Scientist: The target is the UPF0102 protein D0T08_13225 from Emticicia, or possibly one domain of it, and the binder is a nanobody of 116 residues.

Target: MAQHNETGNKAEEIAADFLIKKGYTILTRNYVFGKGEIDIIAKKDNWLIFVEVRARTEVIYGFPEQTISKAKASLIMKTAENYVYQKDWRGKIRFDIIAIIVGKNFEIRHFEDVFF

Starting nanobody: QVQLQESGGGLVQAGGSLRLSCVASGRTSFFDAGVWFRQAPGKERKFVAAIISSITLYAESVKGRFTISRDNAKNTVHLQMNSLKPEDTAVYYCHSEDEEEDKDYWGKGTQVTVSS

Backbone model:
């Protein structure tokens, strides 16, 4: 609990820092619409990306970092549509996962374009 | 090629302190994170602490006792270990990862022994 909580509490900060170093601009964190929440919304060039941040403080062999349930994916997409509408965004959009994995080694993995 | 070299280990009584250092040399400095792991005899290597820019992350077992810090001018990451316990006895490894290059870097380790 406590070690997972520490990694989870810091995970969005780490992911945001990681994206900034890759040239993204962070627009919003913890964007909420209805029952949906998007951890990070960022922009680079003509791309608006919606990022799910995942954190694990314990290693389970064979862990699939990129799997999101259909129900959660639907909530994320609906929440992203609301953001696109609110900002009148006309460019391209993408859904990404950033995973912070603390196990036998320390890894930050960025999975681009994960829904489509 | 990046090389990581740990120093500062040794024998100390319970309640004592040690300061570990890890110097990066080669073509580049620490990349995404400066990380410490430790491996006790007969056990798997476990996460201790990480620093990403100014963001710090600690294993619960060391939080409040250990402090990780970074000196970018010297390409050095430090681990200040206070209130040491016999359970902290391990080989401490310095680790850094470059997600863009998909490369892991590990030091050779430095022994920390805490006597009761």
């Amino acid at each position: 609990m406590a070690q997972h909580n520490e990694t989870g509490n810091k995970a969005e900060e780490i992911a945001a820092d990681f994206l900034i170093k890759k040239g993204y601009t962070i627009l919003t964190r913890n964007y909420v619409f209805g029952k949906g929440e998007i951890d990070i919304i960022a922009k680079k060039d003509n791309w608006l990306i919606f990022v799910e941040v995942r954190a694990r403080t314990e290693v389970i062999y064979g862990f699939p970092e990129q799997t999101i349930s259909k129900a959660k994916a639907s909530l994320i997409m609906k929440t992203a549509e609301n953001y696109v509408y609110q900002k009148d965004w006309r460019g391209k959009i993408r859904f990404d996962i950033i995973a912070i994995i603390v196990g036998k080694n320390f890894e930050i993995r960025h999975f681009e374009d994960v829904f489509f | 090629q990046v090389q990581l070299q740990e120093s500062g280990g040794g024998l100390v009584q319970a309640g004592g302190s040690l300061r570990l250092s890890c110097v990066a040399s080669g073509r580049t400095s620490f990349f995404d994170a400066g990380v410490w792991f430790r491996q006790a005899p007969g056990k798997e290597r476990k996460f201790v602490a990480a620093i990403i820019s100014s963001i710090t992350l600690y294993a619960e077992s060391v939080k409040g006792r250990f402090t990780i810090s970074r000196d970018n001018a010297k390409n050095t990451v430090h681990l200040q270990m206070n209130s040491l316990k016999p359970e902290d006895t391990a080989v401490y490894y310095c680790h850094s990862e470059d997600e863009e290059e998909d490369k892991d870097y590990w030091g050779k380790g430095t022994q920390v022994t805490v006597s009761s």

Numbering runs sequentially along each chain, without an antibody scheme. Where is the site?

Colleague: It spans a helical face of the target, from E6 to K22, and the strands and loop from V102 to I108. The nanobody meets it with its three CDR loops and some framework. All structures and binding changes here are computed predictions, not observations. Each design is compared with its parent, the best design so far.

Scientist: What happens with Y58→S + E100→D in the nanobody?

Colleague: Predicted binding is reduced. In the parent, Y58 in CDR2 has no steady target contact, and E100 in CDR3 only grazes target K22. The design has no reliable pose, and such sparse contacts don't explain why.

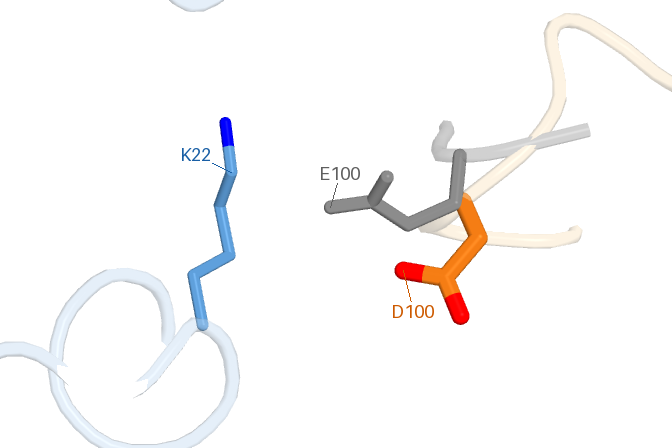
E100→D near target K22, with the old side chain gray, the new one orange and target residues blue. Throughout, dashed lines are the polar contacts of just the one model drawn; the text counts only contacts that most of the models share.

Scientist: And V35→L, in CDR1?

Colleague: It is predicted to be severely damaging. V35 rests against target F106, as do the nanobody's F37, A50, I52 and H95. With leucine, the model cannot place the binder confidently. The longer side chain may crowd this cluster around the ring.

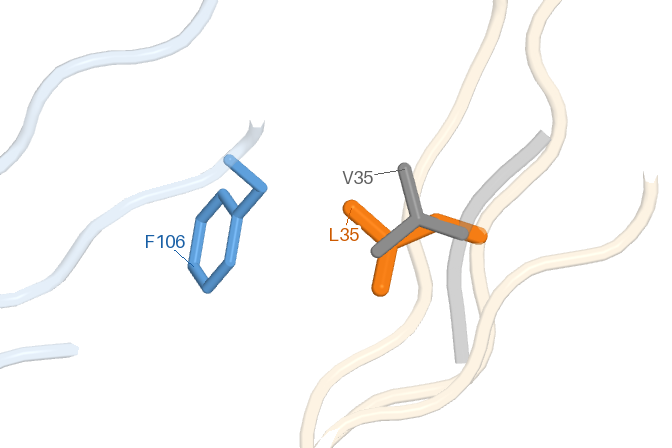
V35→L beside target F106.

Scientist: How does T56→I + H95→Y fare?

Colleague: It ranks far lower, with no dependable pose. The backbone of T56 in CDR2 hydrogen-bonds to target K10, while H95 in CDR3 lies against target F106 and bonds to its backbone. A bulkier tyrosine might disrupt that arrangement, but either mutation could be responsible.

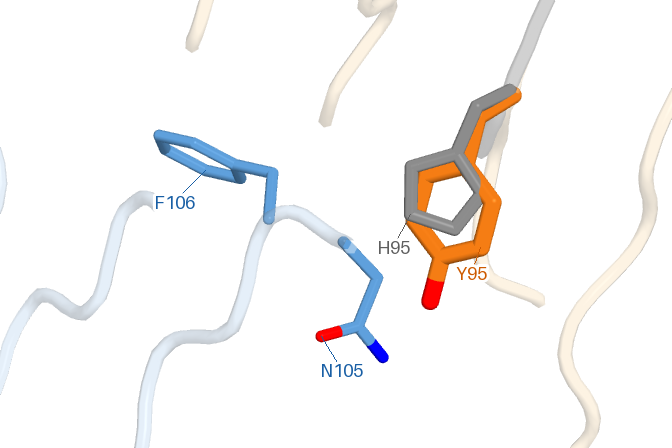
H95→Y near target N105 and F106, with the variant laid onto the parent's pose.

Scientist: What about L57→N + E100→D?

Colleague: The pair underperforms in silico, and its pose is uncertain. L57 in CDR2 leans on target T7 and K10, where polar asparagine may be a poor substitute. However, E100→D again shortens the side chain near target K22, so the blame can't be assigned.

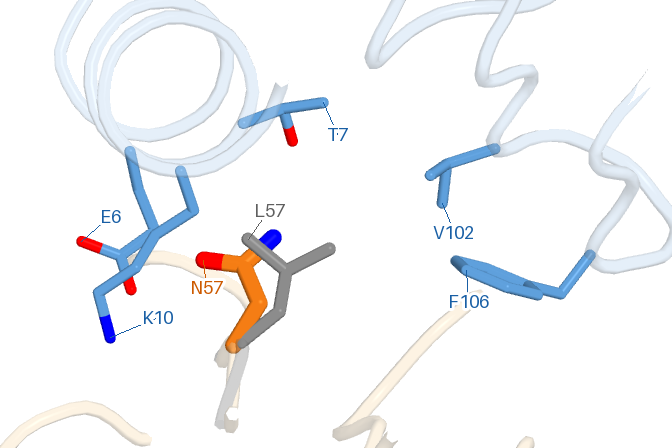
L57→N near target E6, T7, K10, V102 and F106, with the variant laid onto the parent's pose.

Scientist: What does V35→I do?

Colleague: Predicted binding is sharply reduced. Valine's contact with target F106 gives way to an unresolved pose. Isoleucine keeps valine's branching and adds just one carbon, which suggests there is very little spare room here.

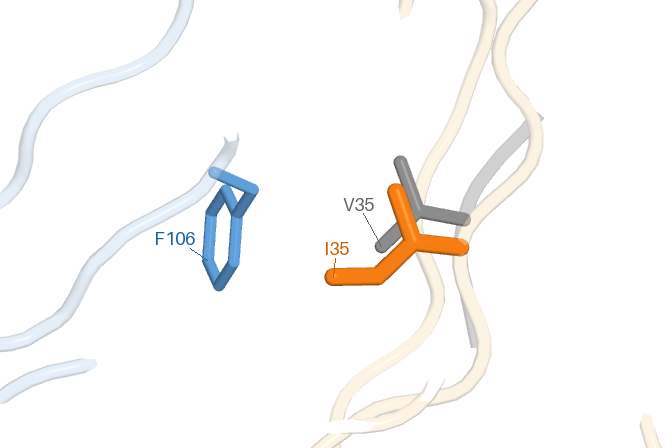
V35→I beside target F106.

Scientist: And I52→V + I55→T, both in CDR2?

Colleague: Together they are predicted to be advantageous, and this design becomes the parent. V52 keeps isoleucine's contacts with target I14 and F106 and also reaches I108. T55 still lies against target E13 and I14, and adds a hydrogen bond to D17, while the nanobody's S53 loses its own bond to that residue. Elsewhere, binder E99 gains a salt bridge to target K22, and R45 loses its bond to the target K104 backbone. A hydroxyl plausibly suits this acidic patch, though neither mutation can be credited alone.

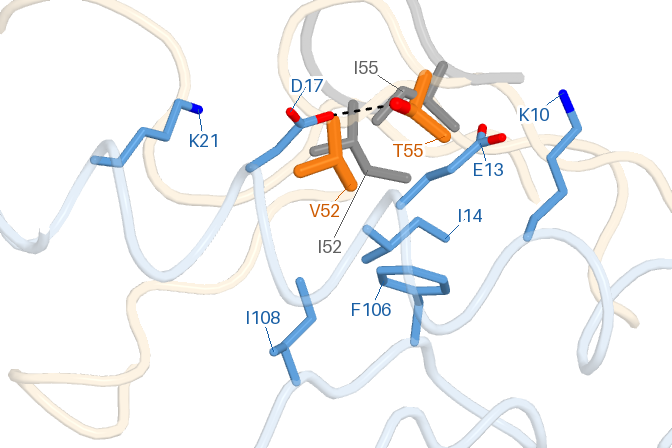
I52→V + I55→T among target K10, E13, I14, D17, K21, F106 and I108.

Scientist: Does S54→T change anything?

Colleague: Predicted binding is essentially unchanged, so the parent stays. Either side chain at this CDR2 position only brushes target D17, leaving the extra methyl little to do. The bridge from binder E99 to target K22 disappears, but so does a like-charge approach of binder R70 to target K21.

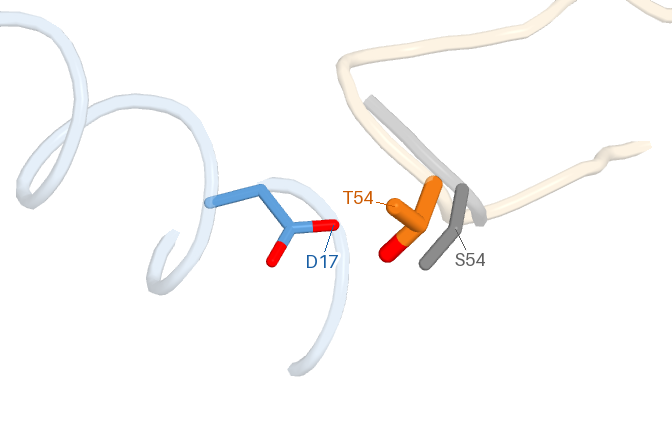
S54→T near target D17.

Scientist: What about its neighbour, S53→K?

Colleague: By the model, this design is much less likely to bind. S53 sits against target D17, so a positive charge might seem attractive, yet no convincing pose emerges. Perhaps the long side chain doesn't fit where serine nestles in this parent.

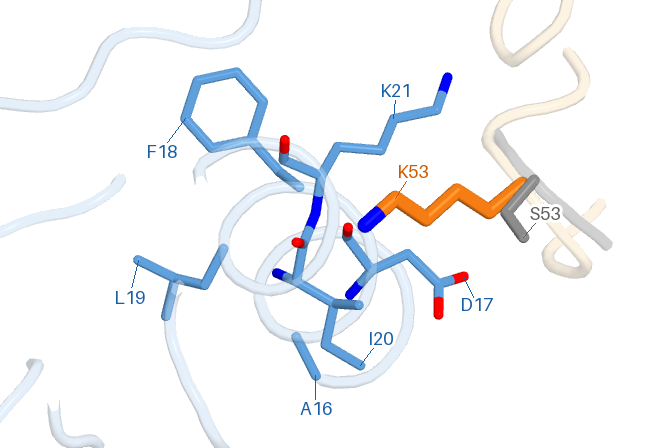
S53→K near target residues A16 to K21, with the variant laid onto the parent's pose.

Scientist: How does F31→P + E99→F do?

Colleague: It outperforms the parent in silico and replaces it. In CDR1, F31 had a backbone hydrogen bond to target K21, whereas P31 has no steady contact. In CDR3, E99 touched target F18 and formed a salt bridge with K22. F99 lies against F18, K21 and I108, and bonds to K22 through its backbone. An aromatic ring plausibly suits that largely hydrophobic surface.

The pose also shifts. Binder E44 and D102 form salt bridges with target K104 and K22 respectively, F47 makes a backbone bond with target K104, and V52 leaves target F106. Either mutation could contribute to the gain.

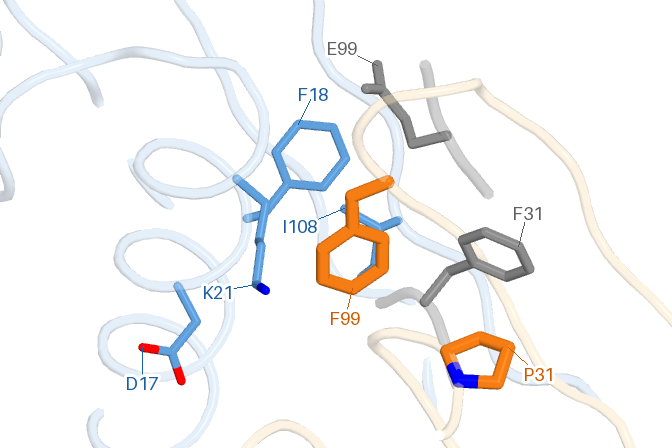
F31→P + E99→F with target D17, F18, K21 and I108, the old binder laid onto the new pose.

Scientist: What does S53→K do in this parent?

Colleague: Here it is predicted to be tolerated, with no real gain, so it isn't kept. Serine now scarcely reaches target D17, and lysine rests against it without forming a salt bridge. The shifted pose may have made room, a reminder that a mutation's effect depends on its parent.

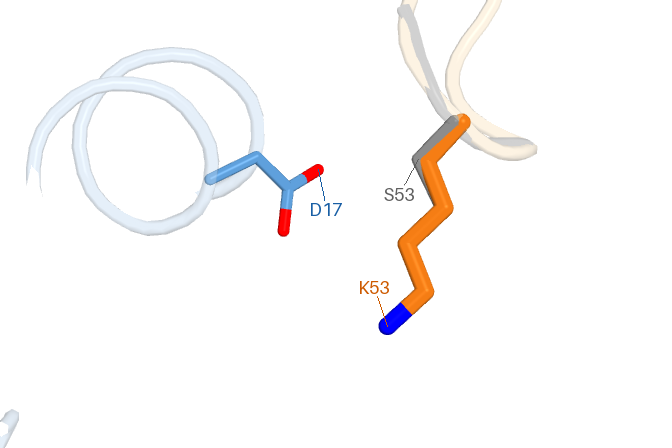
S53→K beside target D17.

Scientist: And D32→L + T56→D?

Colleague: That ranks lower. D32 in CDR1 forms a salt bridge with target K21, while leucine offers only packing against K21 and F18. D56 keeps the backbone bond to target K10 and adds a salt bridge there. Meanwhile, binder E44 and F47 lose their bonds to target K104, and F99 loses its bond to K22. The new contacts apparently don't cover the losses, though the two mutations can't be separated.

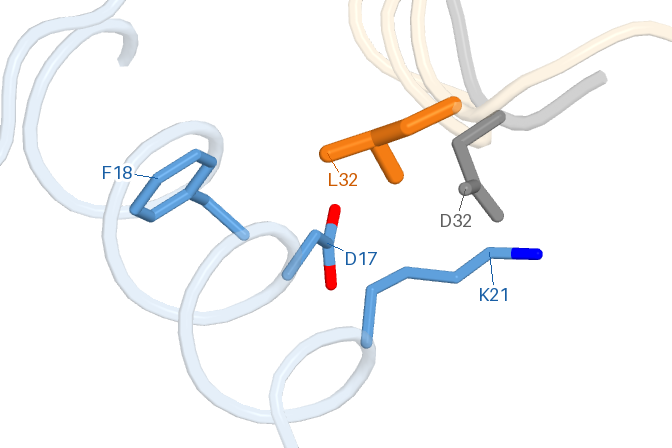
D32→L near target D17, F18 and K21.

Scientist: What about T56→L alone?

Colleague: It is predicted to be damaging. The backbone bond to target K10 survives, but leucine adds no contact. Binder T55 slips off target E13, and F99 loses its bond to K22. Threonine may help seat the loop indirectly.

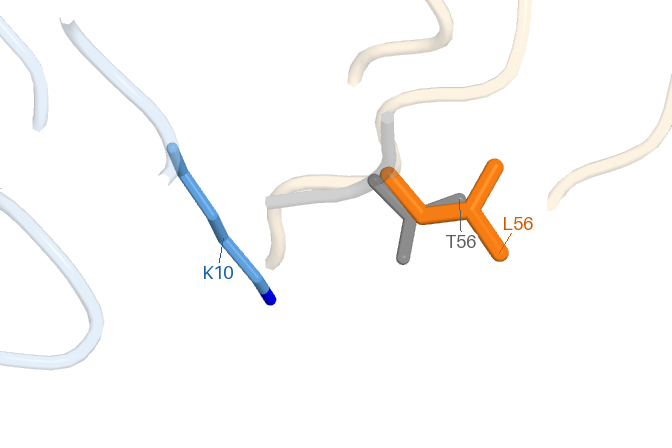
T56→L beside target K10.

Scientist: How about E97→I, in CDR3?

Colleague: Predicted binding is improved, making this the new parent. E97 had only glancing contact with target F106 and I108, whereas isoleucine settles against F106. Binder F37 also regains contact with that ring, R45 hydrogen-bonds to target N105, and F47's backbone bond moves from target K104 to G103. Replacing a poorly used charge with a compact hydrophobic group probably suits this nonpolar spot.

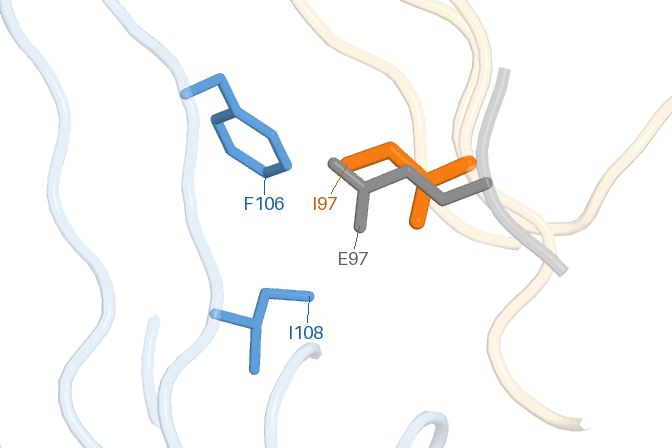
E97→I near target F106 and I108.

Scientist: And I97→Y + F99→Y?

Colleague: The design underperforms badly in silico. Y97 gives up the packing against target F106 for a hydrogen bond to the I108 backbone. Y99 keeps the ring's neighbours and bonds to target D17, but loses the backbone bond to K22. Binder F37 also leaves target F106, and E44 loses its bridge to K104. Some contacts appear elsewhere, including binder H95 bonding to the F106 backbone, but the new hydrogen bonds seem a poor trade for the parent's fit.

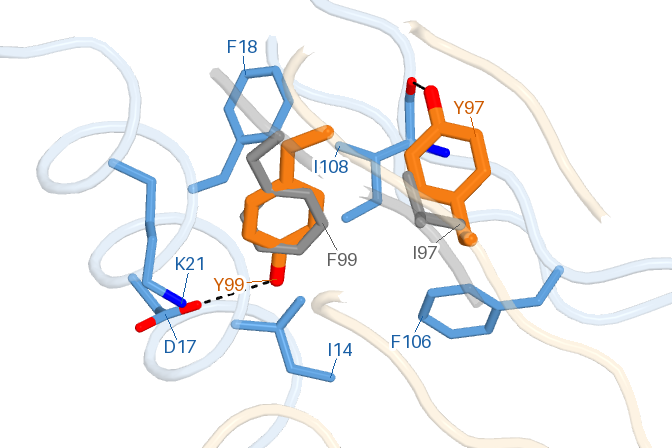
I97→Y + F99→Y among target I14, D17, F18, K21, F106 and I108.

Scientist: What happens with V35→Y?

Colleague: It ranks far below the parent. Valine still sits against target F106, and tyrosine leaves the model without a trustworthy pose. Leucine, isoleucine and tyrosine are all larger than valine, so crowding would account for all three results.

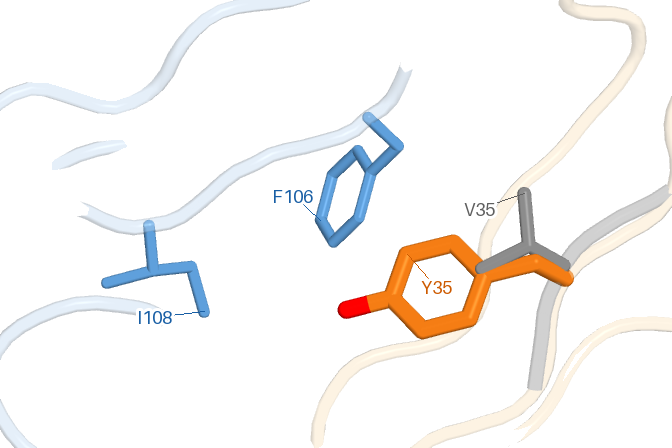
V35→Y near target F106 and I108, with the variant laid onto the parent's pose.

Scientist: And V52→L + L57→P?

Colleague: By the model, the design is less likely to bind. L52 touches target I14 as valine did, but P57 trades leucine's contacts with target K10 and I14 for E6 and T7. Binder T55 also loses K10 and I14, although S53 and S54 gain hydrogen bonds to target D17. CDR2 seems to lose some of its grip on the helix, through either mutation or both.

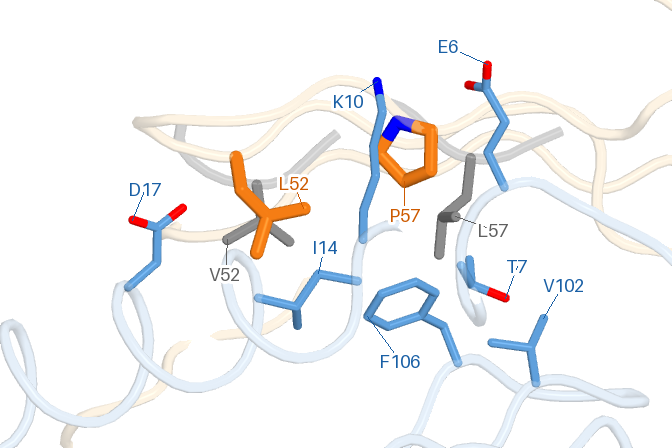
V52→L + L57→P among target E6, T7, K10, I14, D17, V102 and F106.

Scientist: What about S53→K + E100→V?

Colleague: The pair is predicted to be tolerated but no better, so it isn't kept. K53 meets target D17 more fully than serine, and V100 rests on target K21, where glutamate only skimmed K21 and K22. Binder F47 loses its backbone bond to target G103, and F99 leaves D17. The gains and losses may simply cancel.

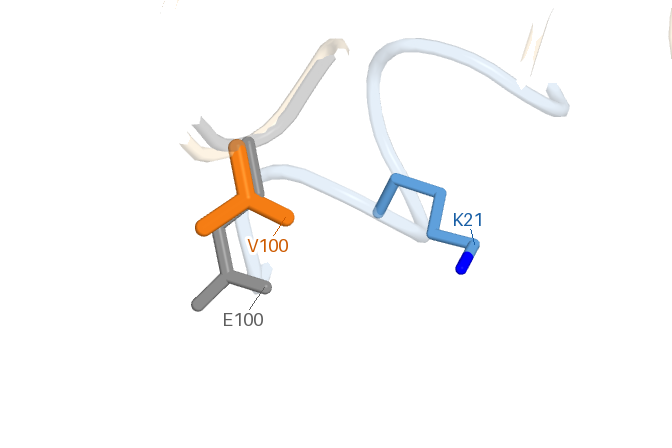
E100→V beside target K21.

Scientist: Which design is best overall?

Colleague: The one carrying F31→P + I52→V + I55→T + E97→I + E99→F. It ranks far higher than the starting nanobody, and its predicted interface is confident.

Its sequence is: QVQLQESGGGLVQAGGSLRLSCVASGRTSFPDAGVWFRQAPGKERKFVAAIVSSTTLYAESVKGRFTISRDNAKNTVHLQMNSLKPEDTAVYYCHSIDFEEDKDYWGKGTQVTVSS

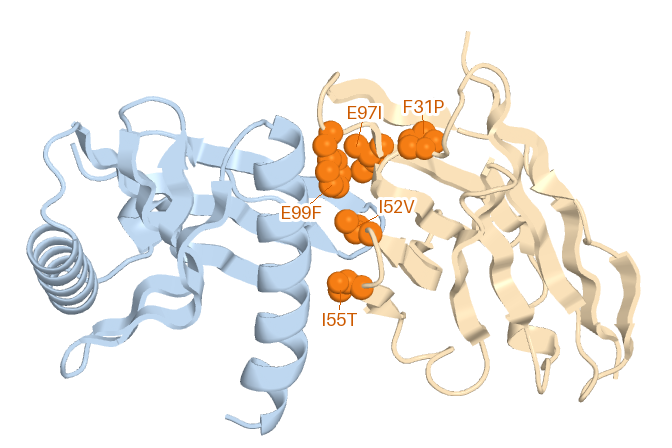
The whole final complex, with the target pale blue, the binder pale orange and side chains that differ from the start as orange spheres.

Scientist: So what does this target want from a binder?

Colleague: The predictions favor a close hydrophobic fit around target F106, supplied by the nanobody's V35, F37, F47, A50 and I97. Position 35 is best left as valine, and 97 prefers isoleucine to glutamate. They also favor a phenylalanine at 99, against target F18, K21 and I108, though it arrived together with P31.

Along the helix, the favored design uses aliphatic V52 and L57 against target I14, a small polar T55 whose hydrogen bond now goes to target E13, and T56 bonding through its backbone to target K10. Complementary charges surround these contacts: binder D32 with target K21, E44 with target K104, and K63 with target E6.

The predictions argue against enlarging position 35, putting leucine at 56, or placing tyrosines at both 97 and 99. Lysine at 53 is neutral at best. An added hydrogen bond or salt bridge is no guarantee of better predicted binding when existing contacts loosen around it.